The starting design is a nanobody that sits against thioredoxin from Saganbacteria mainly through its CDR1 loop, with further contacts from CDR2, CDR3 and the framework.

Target sequence: MHNYQSTKGISDLSVALKSGRPVVVKLGADWCPPCRQMKPILTELKQELDGKAVILDLDIEKNRDLAKQFKVTLIPTTIFYDKSGKVKSVKVGFLSKQQIKRELGL

Starting nanobody: DVQLQESGGGLVQAGGSLRLSCAASGSIFYFFSMGWWRQAPGKEREFVARIDFAGSTKLADSVKGRFTISIDSAENTLALQMNRLKPEDTAVYYCFARSRNKYWGQGTQVTVSS

Predicted complex (target, then binder):
């Protein structure tokens, strides 16, 4: 049996993109109600998908370069990277656990 | 210091169409909701349409099937397409956005003649 390396402790995007796993980045803010509504979902997914995907919940005001890259004005916005670190999709608005898992192909 | 500016209002015959636009400018800003409200003379400002945090659109019952709200990603503007206009749609239309604060545009007049 192979032990998977844990991914739930990865918090740096550059490290995440080199993990060999899909990466989910949610850009939001604490003053944003739908962003807060997603927080428990992302917390659950970090545990559920440990070793399978990297889940990052980032403050958009502390990640302005990323916000500019994707021309974000509406939050929350979620960026999906494939396991090679390439952008797969960008989703605007609240996402449920099932929507996130579906986008990851799970 | 975010500013919202509406455009596209005017006079139109009943049954006609108009497209309103709302552009945001100013410092870096992030919204979790944008939409349109309207106010007819002697009436309270009322909800028309919004794009909300679920990525879905919401429309007032009185405009369902006639109005469409969207974001124009190429122009980075909020739009309201208004078809099959009725005299009852006559109002000042305001762009609205929500982030840390609420932001209102100055409004654009829409007049639908019978």
């Amino acid at each position: 049996m192979h032990n998977y390396q844990s991914t739930k402790g990865i918090s740096d995007l550059s490290v995440a993109l080199k993990s060999g796993r899909p990466v989910v980045v949610k850009l939001g803010a604490d003053w944003c109600p739908p962003c807060r509504q997603m927080k428990p979902i992302l917390t659950e997914l970090k545990q559920e998908l440990d070793g399978k995907a990297v889940i990052l919940d980032l403050d958009i005001e502390k990640n302005r370069d990323l916000a500019k890259q994707f021309k974000v004005t509406l939050i929350p916005t979620t960026i999906f990277y494939d396991k090679s670190g390439k952008v797969k999709s960008v989703k605007v608005g609240f996402l449920s656990k099932q929507q996130i898992k579906r986008e990851l192909g799970l | 210091d975010v500013q919202l500016q509406e455009s596209g209002g005017g006079l139109v015959q009943a049954g006609g169409s108009l497209r309103l636009s709302c552009a945001a400018s100013g410092s870096i800003f992030y919204f979790f909701s944008m939409g349109w409200w309207r106010q007819a003379p002697g009436k309270e400002r009322e909800f028309v349409a919004r794009i909300d945090f679920a990525g879905s659109t919401k429309l007032a019952d009185s405009v369902k099937g006639r109005f469409t709200i969207s974001i124009d990603s190429a122009e980075n503007t909020l739009a309201l397409q208004m078809n099959r206009l009725k005299p009852e749609d006559t109002a000042v239309y305001y762009c609205f956005a929500r982030s840390r604060n609420k932001y209102w545009g100055q409004g654009t007049q829409v007049t639908v003649s019978s």

Residues are numbered sequentially along each chain, not by an antibody scheme. In the binder's CDR1, Tyr30 lies against a target patch around Ile60, Phe31 forms backbone hydrogen bonds with target Thr73 and Ile75, and Phe32 covers the target stretch from Trp31 to Pro34. Every structure and outcome described here is a computational prediction, not a measurement.

Each candidate makes one or two swaps in the parent, the best binder design so far.

## Candidate 1

Q: Ser99 in CDR3 rests against target Trp31. What does Ser99→Ile do?

A: It comes out far behind in the prediction. No reliable pose emerges, so crowding by the branched side chain is only a possibility.

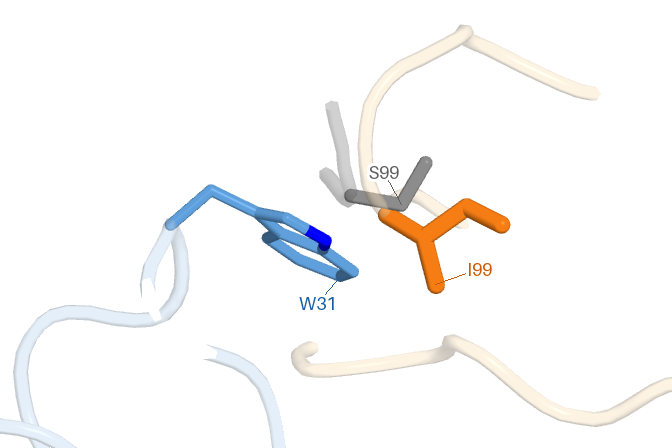
Ser99→Ile beside target Trp31, with the old side chain gray, the new one orange and the target blue. These views use one predicted model apiece and draw its polar contacts as dashes; the text counts only contacts that most of the models share.

## Candidate 2

Q: At the same spot beside target Trp31, how does Ser99→Gly fare?

A: This candidate comes out ahead and becomes the parent. Gly99 only grazes Trp31, suggesting that room or backbone flexibility matters more here than contact.

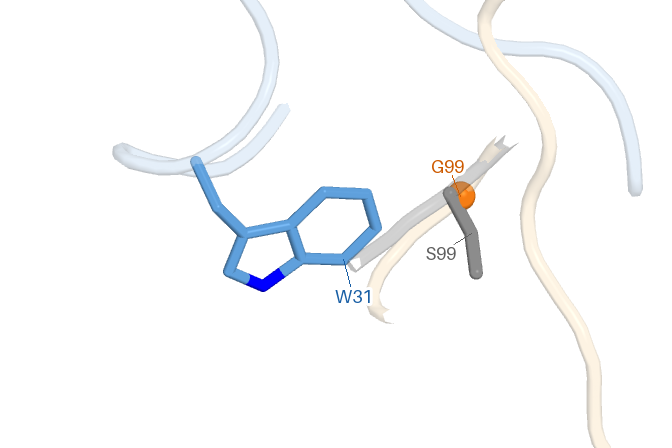
Ser99→Gly beside target Trp31.

## Candidate 3

Q: Tyr30 touches target Ile60, Glu61, Ala67 and Ile75, while Gly99 grazes target Trp31. What follows from Tyr30→Thr with Gly99→Val?

A: The prediction puts the pair far behind, without a dependable pose. Losing the ring, putting a branched residue at 99 again, or both could be responsible.

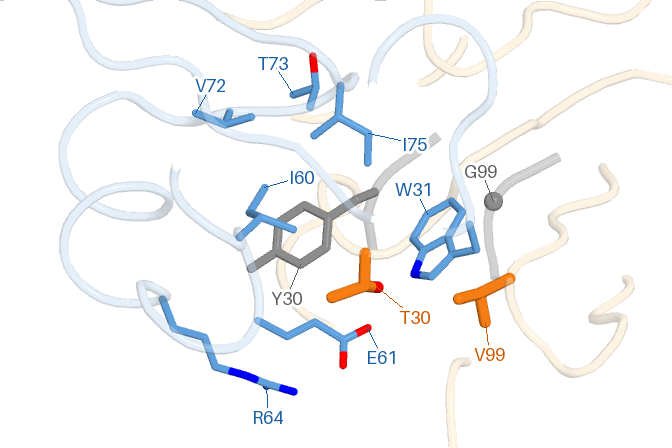
Tyr30→Thr and Gly99→Val, with target residues including Trp31, Ile60 and Ile75.

## Candidate 4

Q: Arg100 in CDR3 lies against target Trp31 and forms a salt bridge with target Glu61. What happens with Arg100→Gly?

A: It falls far behind the parent. Glycine makes no salt bridge and hardly reaches Trp31, so arginine's charge and long side chain probably both contribute.

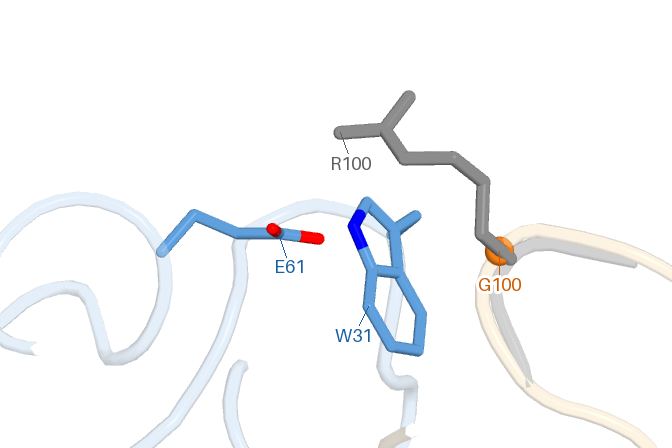
Arg100→Gly with target Trp31 and Glu61.

## Candidate 5

Q: In the parent, Phe53 of CDR2 shares a backbone hydrogen bond with target Phe94, and Gly99 sits near target Trp31. How do Phe53→Thr and Gly99→Ile fare?

A: Together they come out far behind, and the binder cannot be placed with confidence. Ile99 had that effect alone, so little can be concluded about Thr53.

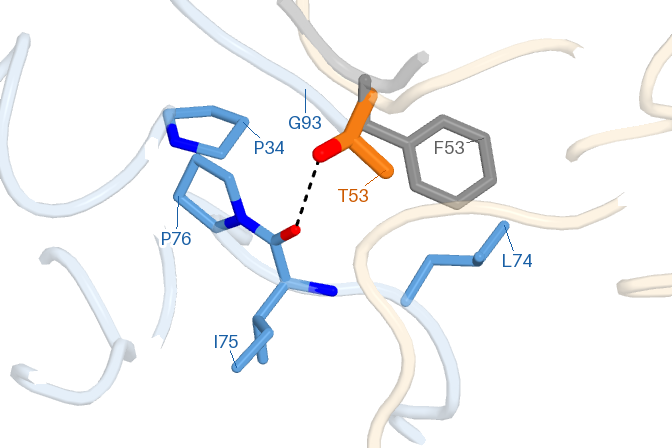
Phe53→Thr with target Pro34, Leu74, Ile75, Pro76 and Gly93.

## Candidate 6

Q: Phe29 in CDR1 leans on target Thr73. What does Phe29→Gly change?

A: The prediction is about level, and the parent stays. Gly29 scarcely meets Thr73, which suggests that the ring's contact adds little.

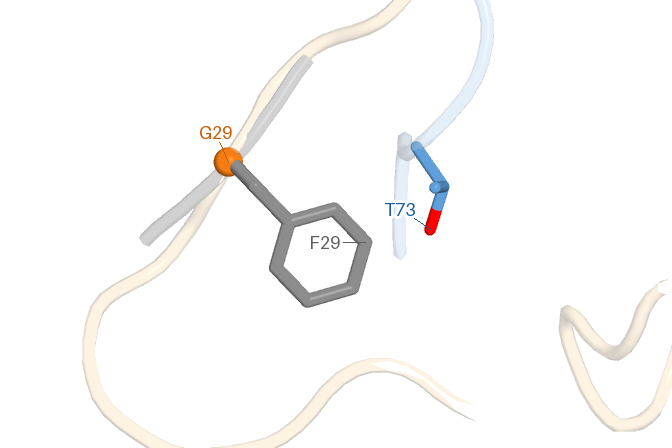
Phe29→Gly beside target Thr73.

## Candidate 7

Q: Tyr30 occupies the target's Ile60 patch, and Arg100 engages target Trp31 and Glu61. What about Tyr30→Arg with Arg100→Lys?

A: This pair lands far behind. Arg30 touches target Ile60, Val72 and Ile75 but loses Glu61 and Ala67. Lys100 keeps Trp31 without the salt bridge. A charge among nonpolar residues and lysine's shorter reach are both plausible costs.

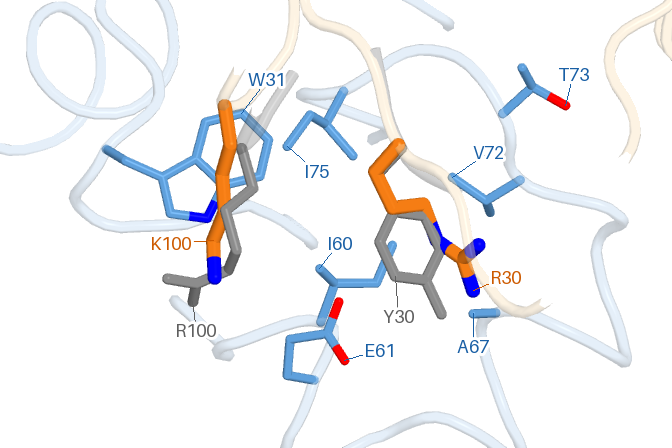
Tyr30→Arg and Arg100→Lys, with target residues including Trp31, Ile60 and Glu61.

## Candidate 8

Q: Ile28 in CDR1 sits against target Arg64. How does Ile28→Asn compare?

A: It comes out ahead in the prediction and joins Gly99 in the new parent. Asn28 still lies against Arg64, and in later models hydrogen-bonds to it. A polar amide probably suits this charged neighbor better than a hydrocarbon does.

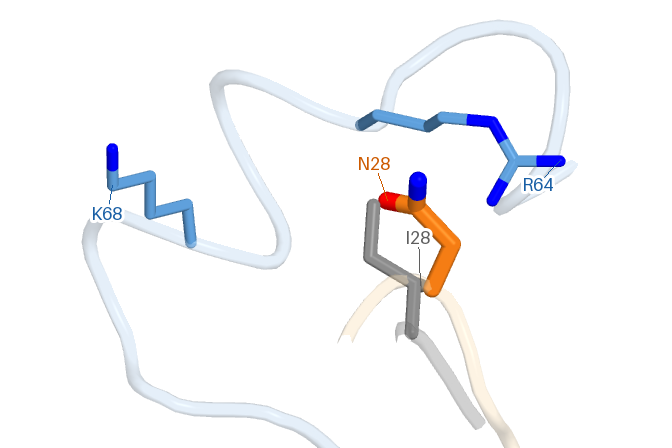
Ile28→Asn with target Arg64 and Lys68.

## Candidate 9

Q: Phe32 covers target Trp31, Cys32, Pro33 and Pro34. What is the effect of Phe32→Ile?

A: The candidate drops far behind. Ile32 retains only target Cys32, although binder Phe31 gains packing against target Thr73. A broad, flat ring likely fits the tryptophan and prolines better than a short, branched chain.

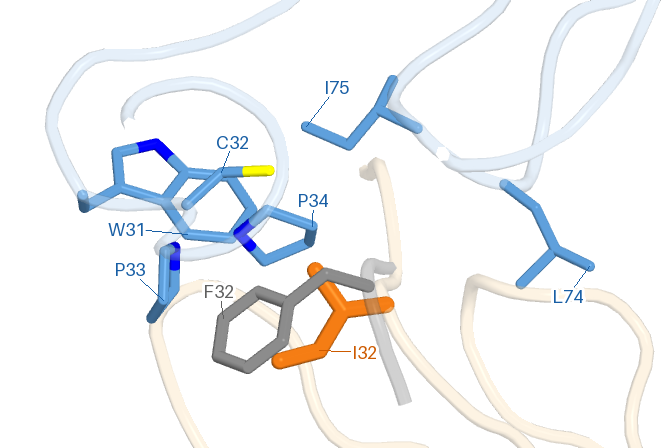
Phe32→Ile with target Trp31 through Pro34, Leu74 and Ile75.

## Candidate 10

Q: Against that same target stretch, Trp31 to Pro34, what does Phe32→Val do?

A: It too comes out far behind. Valine likewise reaches only target Cys32, so being hydrophobic seems insufficient here.

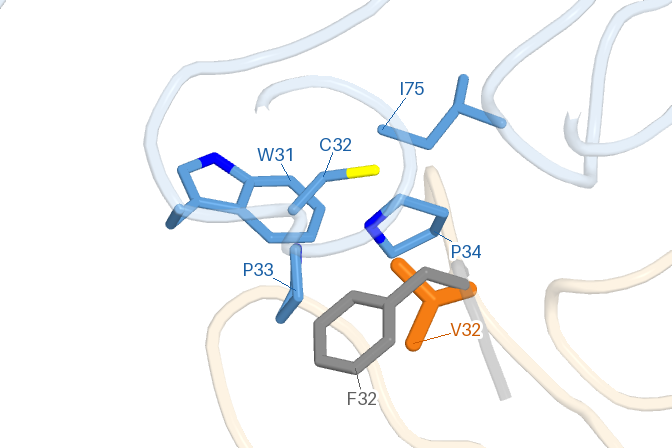
Phe32→Val with target Trp31 through Pro34 and Ile75.

## Candidate 11

Q: Tyr30 lies on the target's Ile60 patch, and Arg100 spans target Trp31 and Glu61. Where do Tyr30→Phe and Arg100→Gly leave the design?

A: They leave it far behind in the prediction. Phe30 keeps tyrosine's contacts and adds target Val72, while Gly100 loses the salt bridge and most contact with Trp31. Gly100 was very costly alone and could explain the whole result.

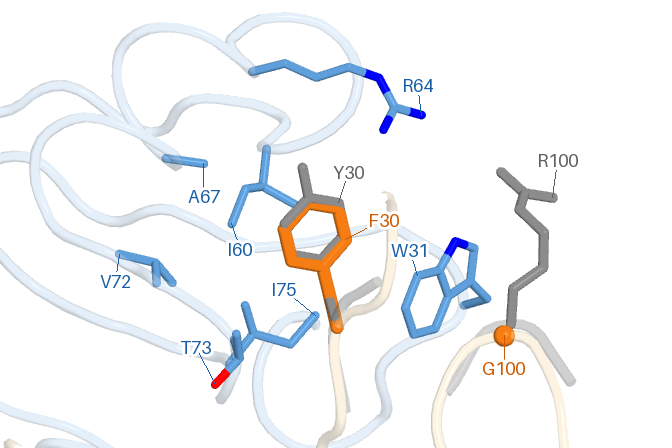
Tyr30→Phe and Arg100→Gly, with target residues including Trp31, Ile60 and Val72.

## Candidate 12

Q: Met34 in CDR1 now only brushes target Leu74. Phe53 rests on that leucine and bonds to the backbone of target Phe94. What comes of Met34→Leu with Phe53→Leu?

A: The pair comes out ahead, and both swaps pass into the parent. Leu34 still only brushes Leu74. Leu53 keeps the backbone bond and shifts its packing to target Ile75 and Gly93. That may be a better fit, but neither swap is tested alone.

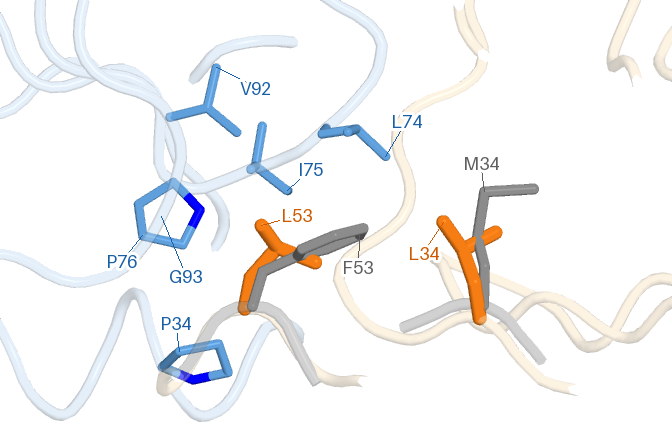
Met34→Leu and Phe53→Leu, with target residues including Leu74, Ile75 and Gly93.

## Candidate 13

Q: Phe32 covers target Trp31 to Pro34, and Arg100 meets target Trp31 and Glu61. How do Phe32→Gln and Arg100→Tyr fare?

A: The prediction places them far behind. Gln32 touches the same residues as phenylalanine, and Tyr100 keeps Trp31 but forms no salt bridge. The missing charge pair, a polar amide on a nonpolar surface, or both may be to blame.

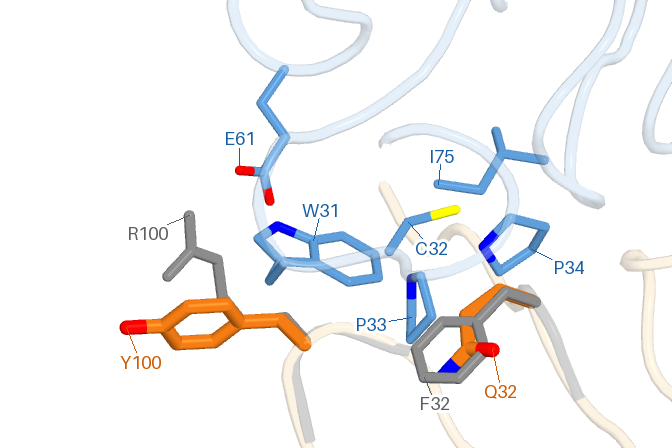
Phe32→Gln and Arg100→Tyr with target Trp31 through Pro34, Glu61 and Ile75.

## Candidate 14

Q: Phe29 touches target Thr73, and Tyr30 the target's Ile60 patch. What do Phe29→Tyr and Tyr30→Trp bring?

A: They finish roughly even with the parent, which is kept. Tyr29 stays on Thr73. Trp30 adds target Trp31, Val72 and Thr73, with a hydrogen bond to the Val72 backbone. Binder Asn76 gains contact with target Leu74, but binder Asn28 loses its hydrogen bond to target Arg64. The gains and loss may cancel.

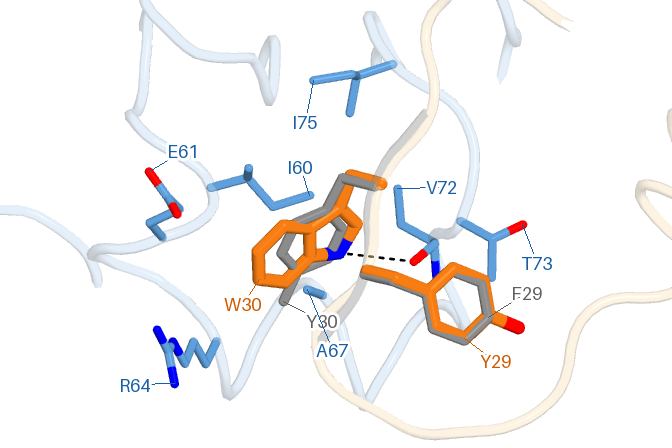
Phe29→Tyr and Tyr30→Trp, with target residues including Ile60, Val72 and Thr73.

## Candidate 15

Q: Tyr30 sits on the target's Ile60 patch, while Leu53 touches target Ile75 and Gly93 and bonds to target Phe94. What about Tyr30→Trp with Leu53→Ile?

A: This candidate comes out behind. Trp30 again bonds to target Val72. Ile53 lies against target Leu74 and Gly93 and loses the Phe94 bond. Branching near the backbone may disturb that bond, though the swap is not isolated.

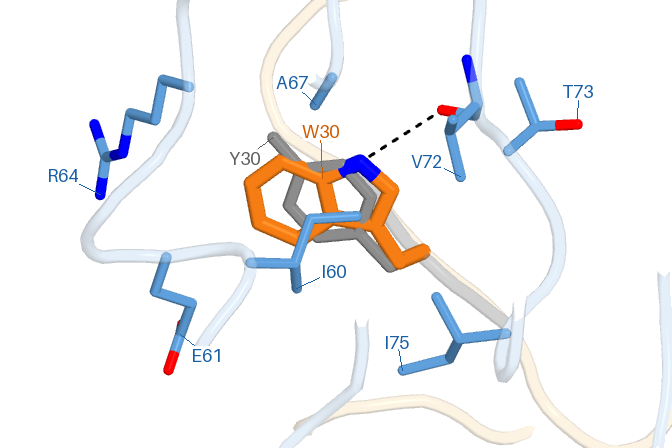
Tyr30→Trp, with target residues including Ile60, Val72 and Ile75.

## Candidate 16

Q: Leu34 makes only faint contact with target Leu74. What does Leu34→Ile do?

A: It ends up behind in the prediction, even though Ile34 packs more fully against Leu74. The contacts do not explain this result.

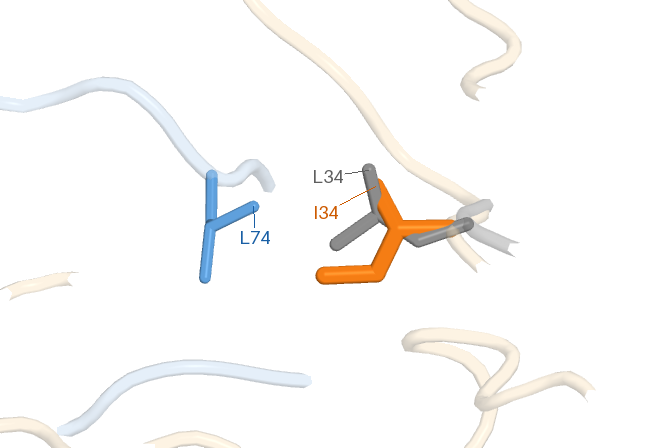
Leu34→Ile beside target Leu74.

## The best design

Candidate 12 is the overall best, carrying Ile28→Asn, Met34→Leu, Phe53→Leu and Ser99→Gly. It comes out far ahead of the starting design, with a confidently predicted interface.

Final nanobody: DVQLQESGGGLVQAGGSLRLSCAASGSNFYFFSLGWWRQAPGKEREFVARIDLAGSTKLADSVKGRFTISIDSAENTLALQMNRLKPEDTAVYYCFARGRNKYWGQGTQVTVSS

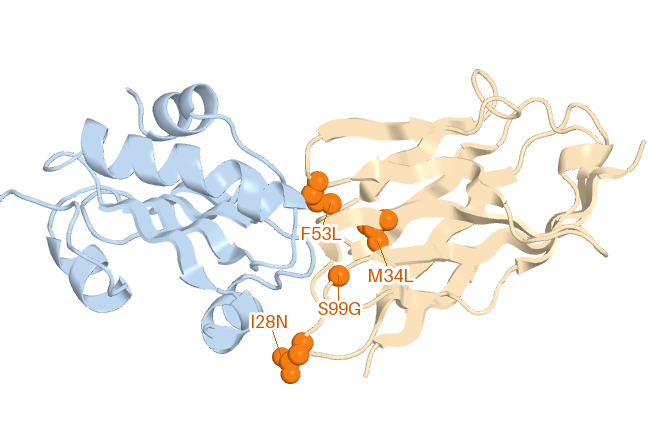
The final complex, with the target pale blue, the binder pale orange and side chains that differ from the start as orange spheres.

## What this target wants

The predictions favor an interface built on CDR1, with Phe32's ring across target Trp31 to Pro34, supported from CDR3 by Arg100 against target Trp31 and Glu61. An aromatic residue at binder position 30 appears to suit the target's Ile60 patch, although that position is never changed alone. Backbone hydrogen bonds join binder Phe31 to target Thr73 and Ile75, and binder Leu53 to target Phe94. Framework Asn76 also hydrogen-bonds to target Thr73.

Elsewhere in the binder, the predictions favor glycine at 99, polar asparagine at 28, and leucines at 34 and 53 as a pair, while position 29 tolerates losing its ring. They disfavor bulky, branched residues at 99, isoleucine or valine at 32, isoleucine at 34, and giving up the salt bridge at 100. Extra contacts alone do not ensure better predicted binding.